# Mutating an antibody Fv against a HicB-like antitoxin

The target is a bacterial HicB-like antitoxin domain-containing protein.

Target sequence: MNYLVIIEKVGKDYSAYLPDVPGCLAKGRTKEETLKNIKLSFNVHVQVLEEDGIQLPKPKTEAKYISV

Starting VH and VL, each numbered sequentially: VH: QVQLVQSGAEVKKPGASVKVSCKASGYTFTYYSMQWVRQAPGQGLEWMGEIDPGNGKPEYTENFKDRVTMTRDTSTSTVYMELSSLRSEDTAVYYCARGLPFEYAPLQTGVWGQGTLVTVSS VL: DIQMTQSPSSLSASVGDRVTITCGASENIRNFLNWYQQKPGKAPKLLIYGAGKLMDGVPSRFSGSGSGTDFTLTISSLQPEDFATYYCQNVWGRASTFGQGTKVEIK

Structure prediction before any mutation:
Amino acid sequence: MNYLVIIEKVGKDYSAYLPDVPGCLAKGRTKEETLKNIKLSFNVHVQVLEEDGIQLPKPKTEAKYISV
Amino acid sequence: QVQLVQSGAEVKKPGASVKVSCKASGYTFTYYSMQWVRQAPGQGLEWMGEIDPGNGKPEYTENFKDRVTMTRDTSTSTVYMELSSLRSEDTAVYYCARGLPFEYAPLQTGVWGQGTLVTVSS
Amino acid sequence: DIQMTQSPSSLSASVGDRVTITCGASENIRNFLNWYQQKPGKAPKLLIYGAGKLMDGVPSRFSGSGSGTDFTLTISSLQPEDFATYYCQNVWGRASTFGQGTKVEIK
Repeated sequence: MNYLVIIEKVGKDYSAYLPDVPGCLAKGRTKEETLKNIKLSFNVHVQVLEEDGIQLPKPKTEAKYISV
Repeated sequence: QVQLVQSGAEVKKPGASVKVSCKASGYTFTYYSMQWVRQAPGQGLEWMGEIDPGNGKPEYTENFKDRVTMTRDTSTSTVYMELSSLRSEDTAVYYCARGLPFEYAPLQTGVWGQGTLVTVSS
Repeated sequence: DIQMTQSPSSLSASVGDRVTITCGASENIRNFLNWYQQKPGKAPKLLIYGAGKLMDGVPSRFSGSGSGTDFTLTISSLQPEDFATYYCQNVWGRASTFGQGTKVEIK
């Protein structure tokens, strides 16, 4: 099961989130660190949702590039 | 119940260091970052930095990176903030607060410690 | 670091008034913004996360809106317990910076 990750440069650092998992956010100094951190944030988020009896949302978001 | 309990008030002289503790209970300590925020008398909130209690890695603002050290002890579920080379303008209430690694929070995110007054005077 | 600018810095209002506080970010922070209430001598209390999601136990007269760089906290009918200082906080940038605060005082 694959979730889309949006990574953006914020100043000299990076922030990332999962569009399909509300509140799943991570930060890092590099893209690589940020991707590692978003996976960690996701795992914590899954555990939190399970403790509250809330089902994990299914992935539904896609991203495409268009030529302009 | 989620609680953050901080160490007591401190009086320090300029040039000294202070180490404030924050003991967490009622939740899984390593699931959330712990941030430190200070508030000088009559002033607003100033974010100082945060620590990931799972791996012990801190992040500091530029203003504090040379004087602050954040650490944690997973066996006691406690984080520490040490501020060195104290000046009179460091007089403030220092808060620990459970960080928000995600915005969706049916868990009680936004839990703050009671604050620790640090007074720096000659 | 992302700069957070609140307006106004203070206001005077009466019980029952509609109060609006704004928060501007120097960069796009999506909806990753919190609102806090602070009373004298107390730690800040989280009211709203994700720009518009109320924390459990926060009265429905509080609402948040906005995304990107412009955000609003609204109190639809001010109550005596709402006289406090309010802060926004960015949680998108590496430093989770606060606005300077808006003091809501009794008229």

All structures and mutation effects here are inferred from computational predictions rather than measured.

## Round 1: VH Gly54→Ile, VL Val91→Ile

Do these mutations compromise recognition of the target?

Result: No, predicted recognition improves. In CDR-L3, VL Ile91 keeps the backbone hydrogen bond to target Lys27, and its longer side chain reaches target Leu25. VH position 54 makes no stable contact before or after. Elsewhere, VH Tyr31 gains contact with target Val48, and VL Arg30 a hydrogen bond to target Tyr17. Added hydrophobic packing plausibly helps, although neither mutation is tested alone. Both enter the parent sequence, the best design so far.

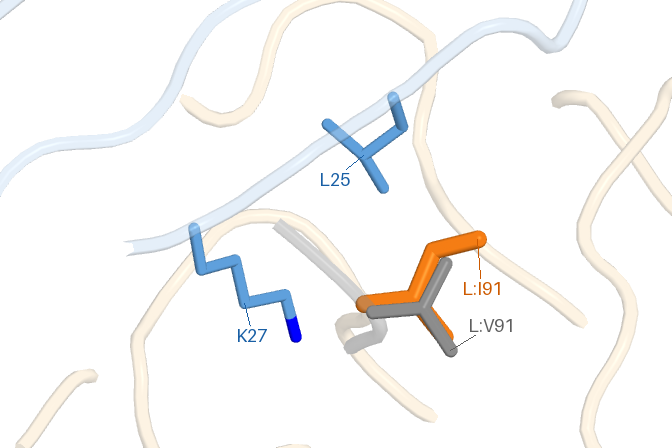
VL Val91→Ile beside target Leu25 and Lys27, with the old side chain gray, the new one orange and target residues blue. These views use one predicted model apiece and draw its polar contacts as dashes; only those that persist from model to model count as bonds in the text.

## Round 2: VH Glu103→Asp, VH Leu107→Gly

Does this variant weaken or strengthen association with the target?

Result: It is predicted to do neither. Either acid at VH position 103 only grazes target Gly23. Target Val48 loses its contacts with VH Leu107 and Tyr31, suggesting that this packing is dispensable here. The parent sequence stays.

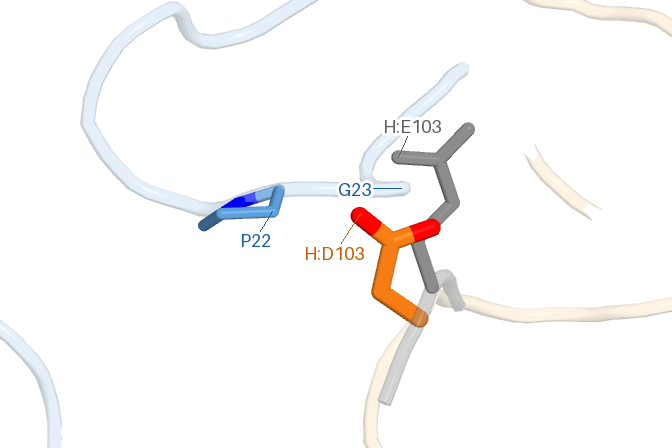
VH Glu103→Asp near target Pro22 and Gly23.

## Round 3: VH Tyr104→Trp, VL Arg30→Tyr

Does this pair enhance binding?

Result: No, it greatly reduces predicted binding. In the parent sequence, VH Tyr104 rests against target Leu49 and Ile54, while VL Arg30 forms a salt bridge with target Glu8 and a hydrogen bond with target Tyr17. The variant cannot be placed reliably, so extra bulk and lost charge remain only possible explanations.

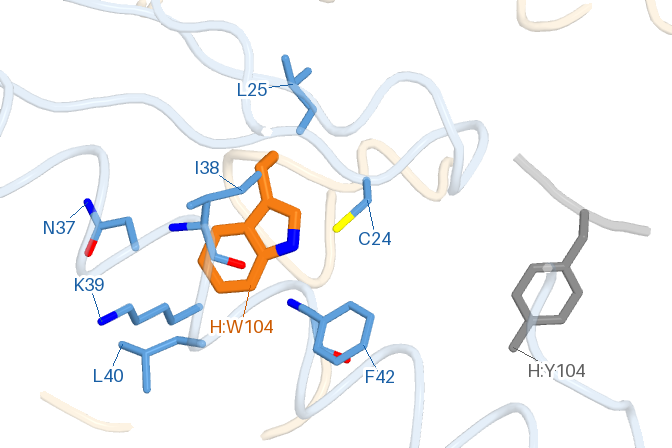
VH Tyr104→Trp overlaid on the parent pose, near target residues including Leu25, Ile38 and Phe42.

## Round 4: VH Tyr31→Met

True or false: this mutation strengthens binding.

Result: False; modelled binding gets weaker. VH Tyr31, in CDR-H1, lies against target helix residues Val44, Gln47 and Val48 and hydrogen-bonds to target Glu51. Methionine keeps only the first two contacts. The helix seems to suit a broad ring carrying a hydroxyl.

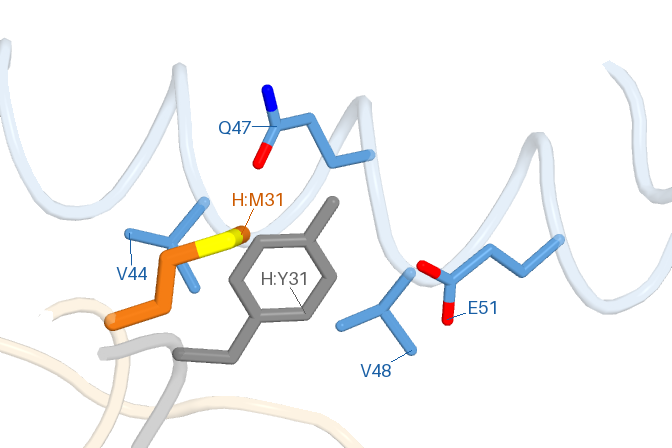
VH Tyr31→Met beside target Val44, Gln47, Val48 and Glu51.

## Round 5: VH Phe102→Asn

Would this be considered an affinity-maturing mutation?

Result: No, predicted affinity stays flat. VH Phe102, in CDR-H3, covers target Val44, His45 and Val48, whereas the small, polar asparagine just brushes target Ser41 and Val44. VH Tyr104 gains contact with target Pro22. Either that compensates or the phenyl ring contributes little. The mutation is not kept.

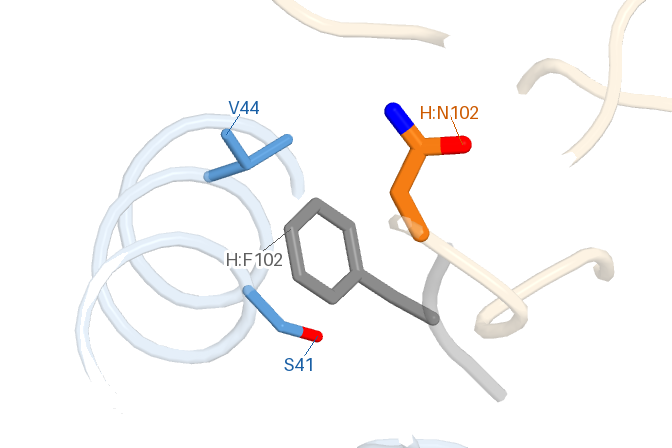
VH Phe102→Asn near target Ser41 and Val44, with the parent overlaid on the new pose.

## Round 6: VH Lys57→Arg, VL Lys53→Tyr

Do these mutations compromise recognition?

Result: Yes, predicted recognition suffers. VH Arg57, in CDR-H2, preserves the salt bridge to target Glu33 but presses against target Arg29, bringing positive charges together. VL Tyr53 loses lysine's faint contact with target Pro22. Repulsion is a plausible cause, though the two effects cannot be separated.

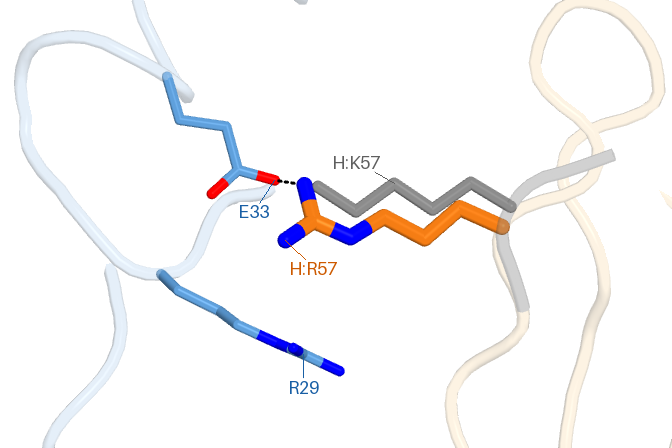
VH Lys57→Arg beside target Arg29 and Glu33.

## Round 7: VH Lys57→Trp

Does tryptophan here weaken or strengthen association?

Result: Neither, as modelled. The salt bridge to target Glu33 disappears, tryptophan finds no lasting partner, and VL Arg30 loses its hydrogen bond to target Tyr17. Both interactions therefore appear expendable. The parent sequence is unchanged.

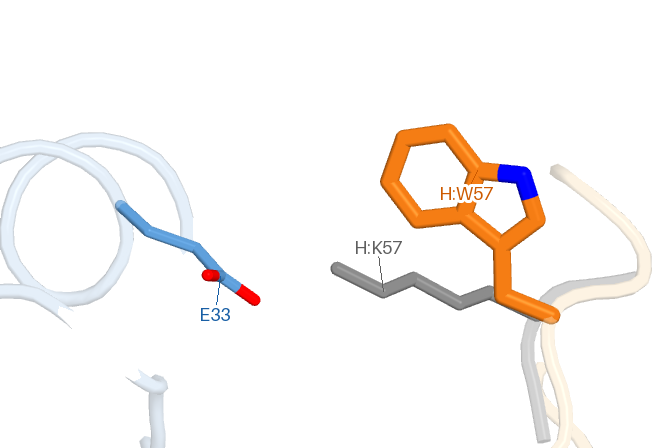
VH Lys57→Trp with target Glu33.

## Round 8: VH Pro106→Lys

Does this variant enhance binding?

Result: No, computed binding is unaltered. VH Pro106 touches target Ile54, while lysine makes no consistent contact, and VH Phe102 slips off target Val48. This CDR-H3 packing again seems to matter little. Proline stays.

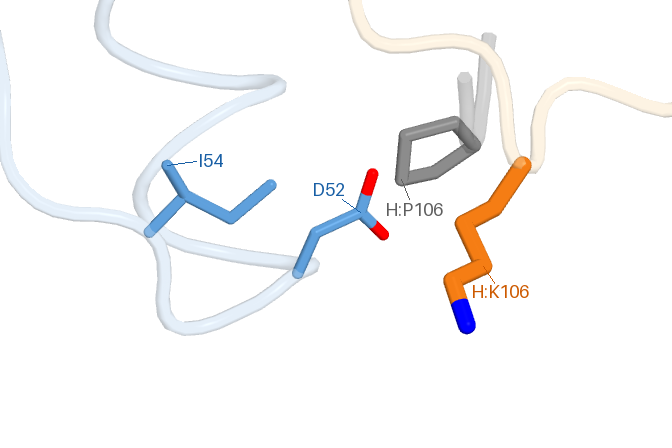
VH Pro106→Lys near target Asp52 and Ile54.

## Round 9: VH Glu59→Lys, VH Tyr104→Ser

True or false: this pair strengthens binding.

Result: False; predicted binding weakens. VH Glu59 forms a salt bridge with target Arg29, despite lying near target Glu33. Lysine gives up that bridge and approaches the like-charged target Lys27. VH Ser104 loses tyrosine's contacts with target Leu49 and Ile54. The binder also shifts, separating VH Lys57 from target Glu33 and VH Phe102 from target Val44 and His45. Either mutation could be responsible.

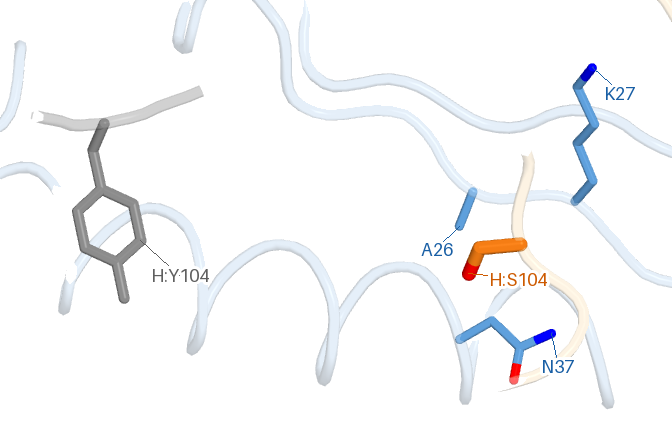
VH Tyr104→Ser with target Ala26, Lys27 and Asn37, the parent overlaid on the new pose.

## Round 10: VH Tyr104→Thr, VL Gly93→Asp

Would these mutations mature affinity?

Result: No, they sharply erode predicted affinity. In the parent sequence, VH Tyr104 meets target Leu49 and Ile54, and VL Gly93 makes a backbone hydrogen bond to target Lys27. Threonine may be too short, or aspartate may crowd the target strand, but no dependable binding arrangement emerges to test either idea.

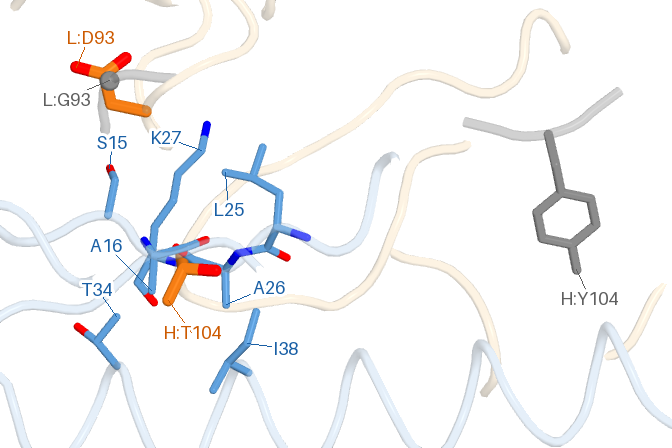
VH Tyr104→Thr and VL Gly93→Asp overlaid on the parent pose, near target residues including Ser15, Lys27 and Ile38.

## Round 11: VH Phe102→Leu, VL Phe32→Asn

Does this pair compromise recognition?

Result: Yes, predicted recognition is severely compromised. The variant's placement is too uncertain to assign contacts. In the parent sequence, VH Phe102 meets target Val44, His45 and Val48, and VL Phe32 covers target Tyr17 and Leu25. Since round 5 tolerates losing the VH ring, the VL ring is the likelier loss to matter.

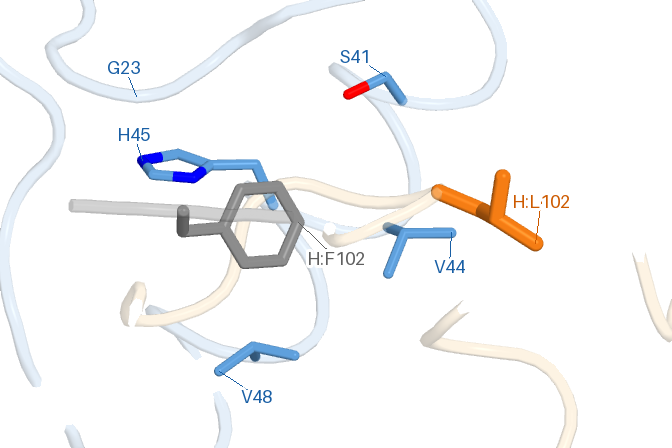
VH Phe102→Leu overlaid on the parent pose, near target Val44, His45 and Val48.

## Round 12: VL Arg94→Leu

Does this mutation weaken or strengthen association?

Result: It strengthens modelled association. VL Arg94, in CDR-L3, forms a salt bridge with target Asp13. Leucine sacrifices the charge but still touches Asp13 and adds target Lys27, Gly28 and Arg29. VH Tyr104 also gains target Pro22. A neutral side chain probably settles more easily among these basic residues. VL Leu94 joins the parent sequence.

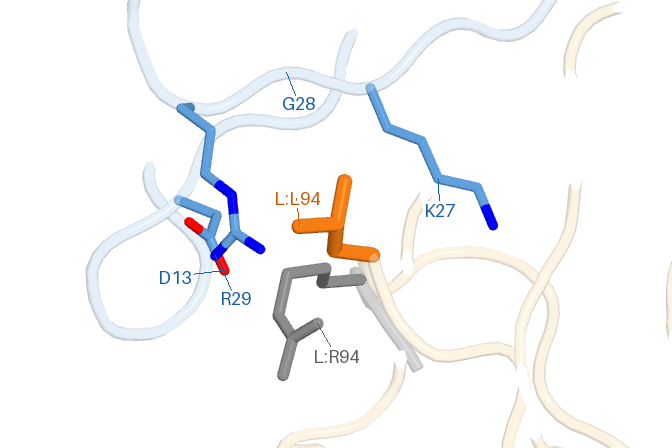
VL Arg94→Leu beside target Asp13, Lys27, Gly28 and Arg29.

## Round 13: VH Lys57→Gln, VL Arg30→His

Does this variant enhance binding?

Result: Yes, it enhances predicted binding. In CDR-L1, VL His30 replaces the salt bridge to target Glu8 with a hydrogen bond and packing, and still touches target Tyr17 without hydrogen-bonding to it. VH Gln57 gives up the bridge to target Glu33, and VH Tyr104 leaves target Pro22. This round alone cannot divide the credit. Both mutations are carried forward.

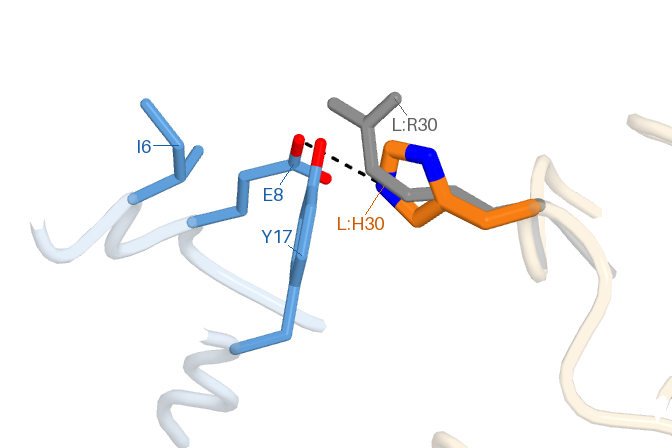
VL Arg30→His beside target Ile6, Glu8 and Tyr17.

## Round 14: VL Glu27→Ile, VL Phe32→Leu

True or false: these mutations strengthen binding.

Result: False; computed binding gets much weaker. VL position 27 only skims the target near Val10 in either form. VL Leu32 retains target Tyr17 but loses target Leu25, as does VL Trp92. Together with round 11, this suggests that the phenyl ring supports a hydrophobic cluster, although neither round isolates it.

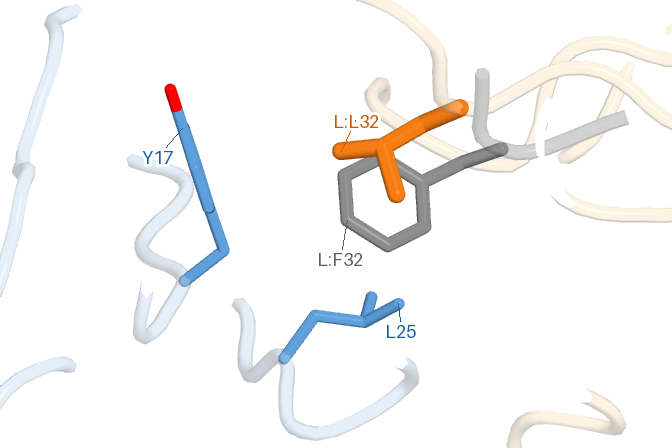
VL Phe32→Leu beside target Tyr17 and Leu25.

## Round 15: VH Phe102→Leu, VL Ile91→Ala

Would this pair count as affinity-maturing?

Result: No, predicted affinity falls steeply. VH Phe102 now only grazes target Ser41, and leucine's contacts are similarly faint. VL Ala91 keeps the backbone hydrogen bond to target Lys27 but no longer reaches target Leu25. That lost packing is the likelier cause, consistent with round 1.

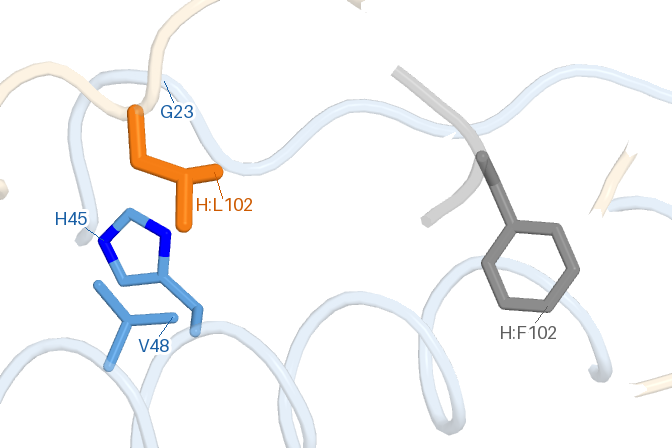
VH Phe102→Leu near target Gly23, His45 and Val48, with the parent overlaid on the new pose.

## Round 16: VH Phe102→Pro, VL His30→Arg

Do these mutations compromise recognition?

Result: Yes, modelled recognition declines. VH Pro102 settles against target His45 and Val48, where phenylalanine hardly engages. VL Arg30 trades histidine's packing and hydrogen bond with target Glu8 for a salt bridge, and regains the hydrogen bond to target Tyr17. These contacts do not clearly explain the decline.

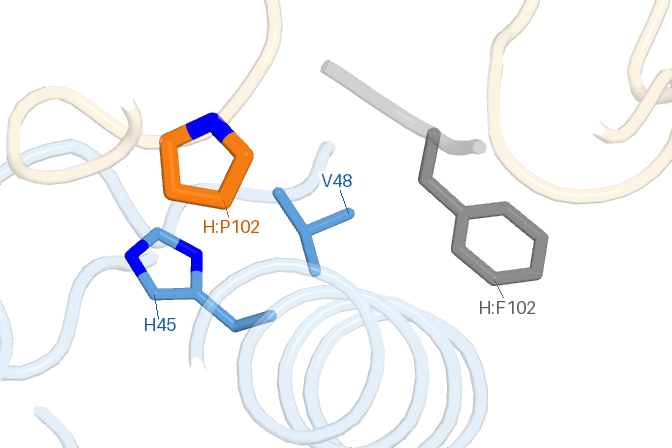
VH Phe102→Pro near target His45 and Val48, with the parent overlaid on the new pose.

## Round 17: VL His30→Arg

Does this mutation alone weaken or strengthen association?

Result: It weakens predicted association. Arginine restores the salt bridge to target Glu8 and the hydrogen bond to target Tyr17, but loses histidine's close fit against Glu8. That fit may be worth more than a flexible charge pair. The comparison supports a role for VL His30 in round 13, and its loss could suffice to explain round 16.

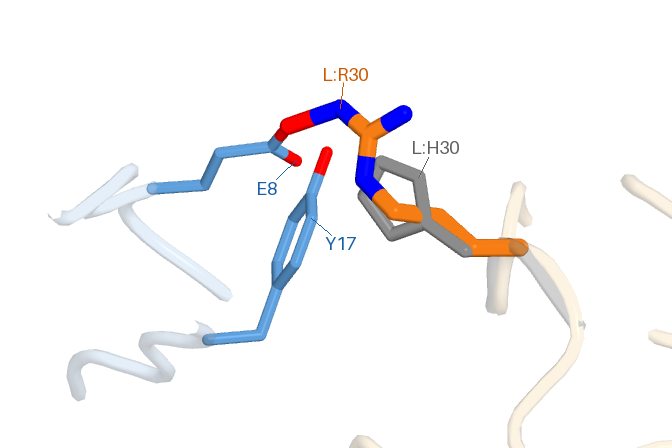
VL His30→Arg beside target Glu8 and Tyr17.

## What this target wants from a binder

The best design comes from round 13 and carries VH Gly54→Ile and Lys57→Gln with VL Arg30→His, Val91→Ile and Arg94→Leu. It is predicted to bind far better than the start, with moderate confidence in its interface.

Final sequences: VH: QVQLVQSGAEVKKPGASVKVSCKASGYTFTYYSMQWVRQAPGQGLEWMGEIDPINGQPEYTENFKDRVTMTRDTSTSTVYMELSSLRSEDTAVYYCARGLPFEYAPLQTGVWGQGTLVTVSS VL: DIQMTQSPSSLSASVGDRVTITCGASENIHNFLNWYQQKPGKAPKLLIYGAGKLMDGVPSRFSGSGSGTDFTLTISSLQPEDFATYYCQNIWGLASTFGQGTKVEIK

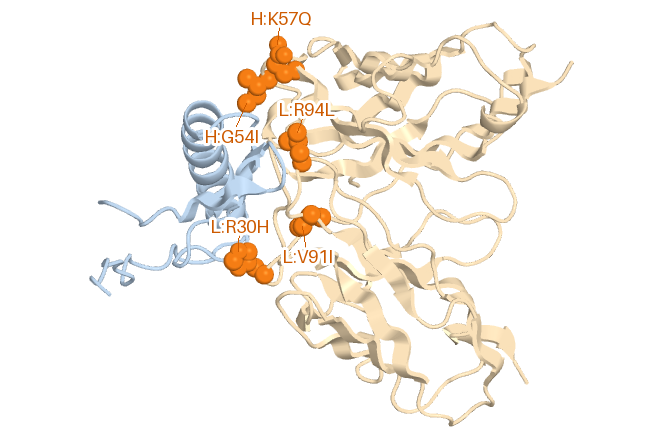
The final complex, with the target pale blue, the binder pale orange and mutated side chains as orange spheres.

The predictions favor an interface carried mainly by VL against the target's strands. Aromatic VL Phe32 and Trp92 cover target Tyr17 and Leu25, with branched, hydrophobic VL Ile91 also reaching Leu25. VL Ile91, Gly93 and Ser96 hydrogen-bond to target Lys27. Histidine at VL position 30 and leucine at VL position 94 are each preferred to a salt-bridging arginine.

In VH, the predictions favor Tyr31 on the target helix and, less certainly, acidic Glu59 beside target Arg29. VH positions 57, 102, 103, 106 and 107 tolerate some substitutions. Every variant replacing VH Tyr104 fares worse, but each carries a second mutation, and this tyrosine is not among the final design's main contacts.

The predictions argue against shrinking VL Phe32 or Ile91, enlarging VL Gly93, and pushing positive charge toward target Lys27 or Arg29, though these warnings rest largely on paired mutations.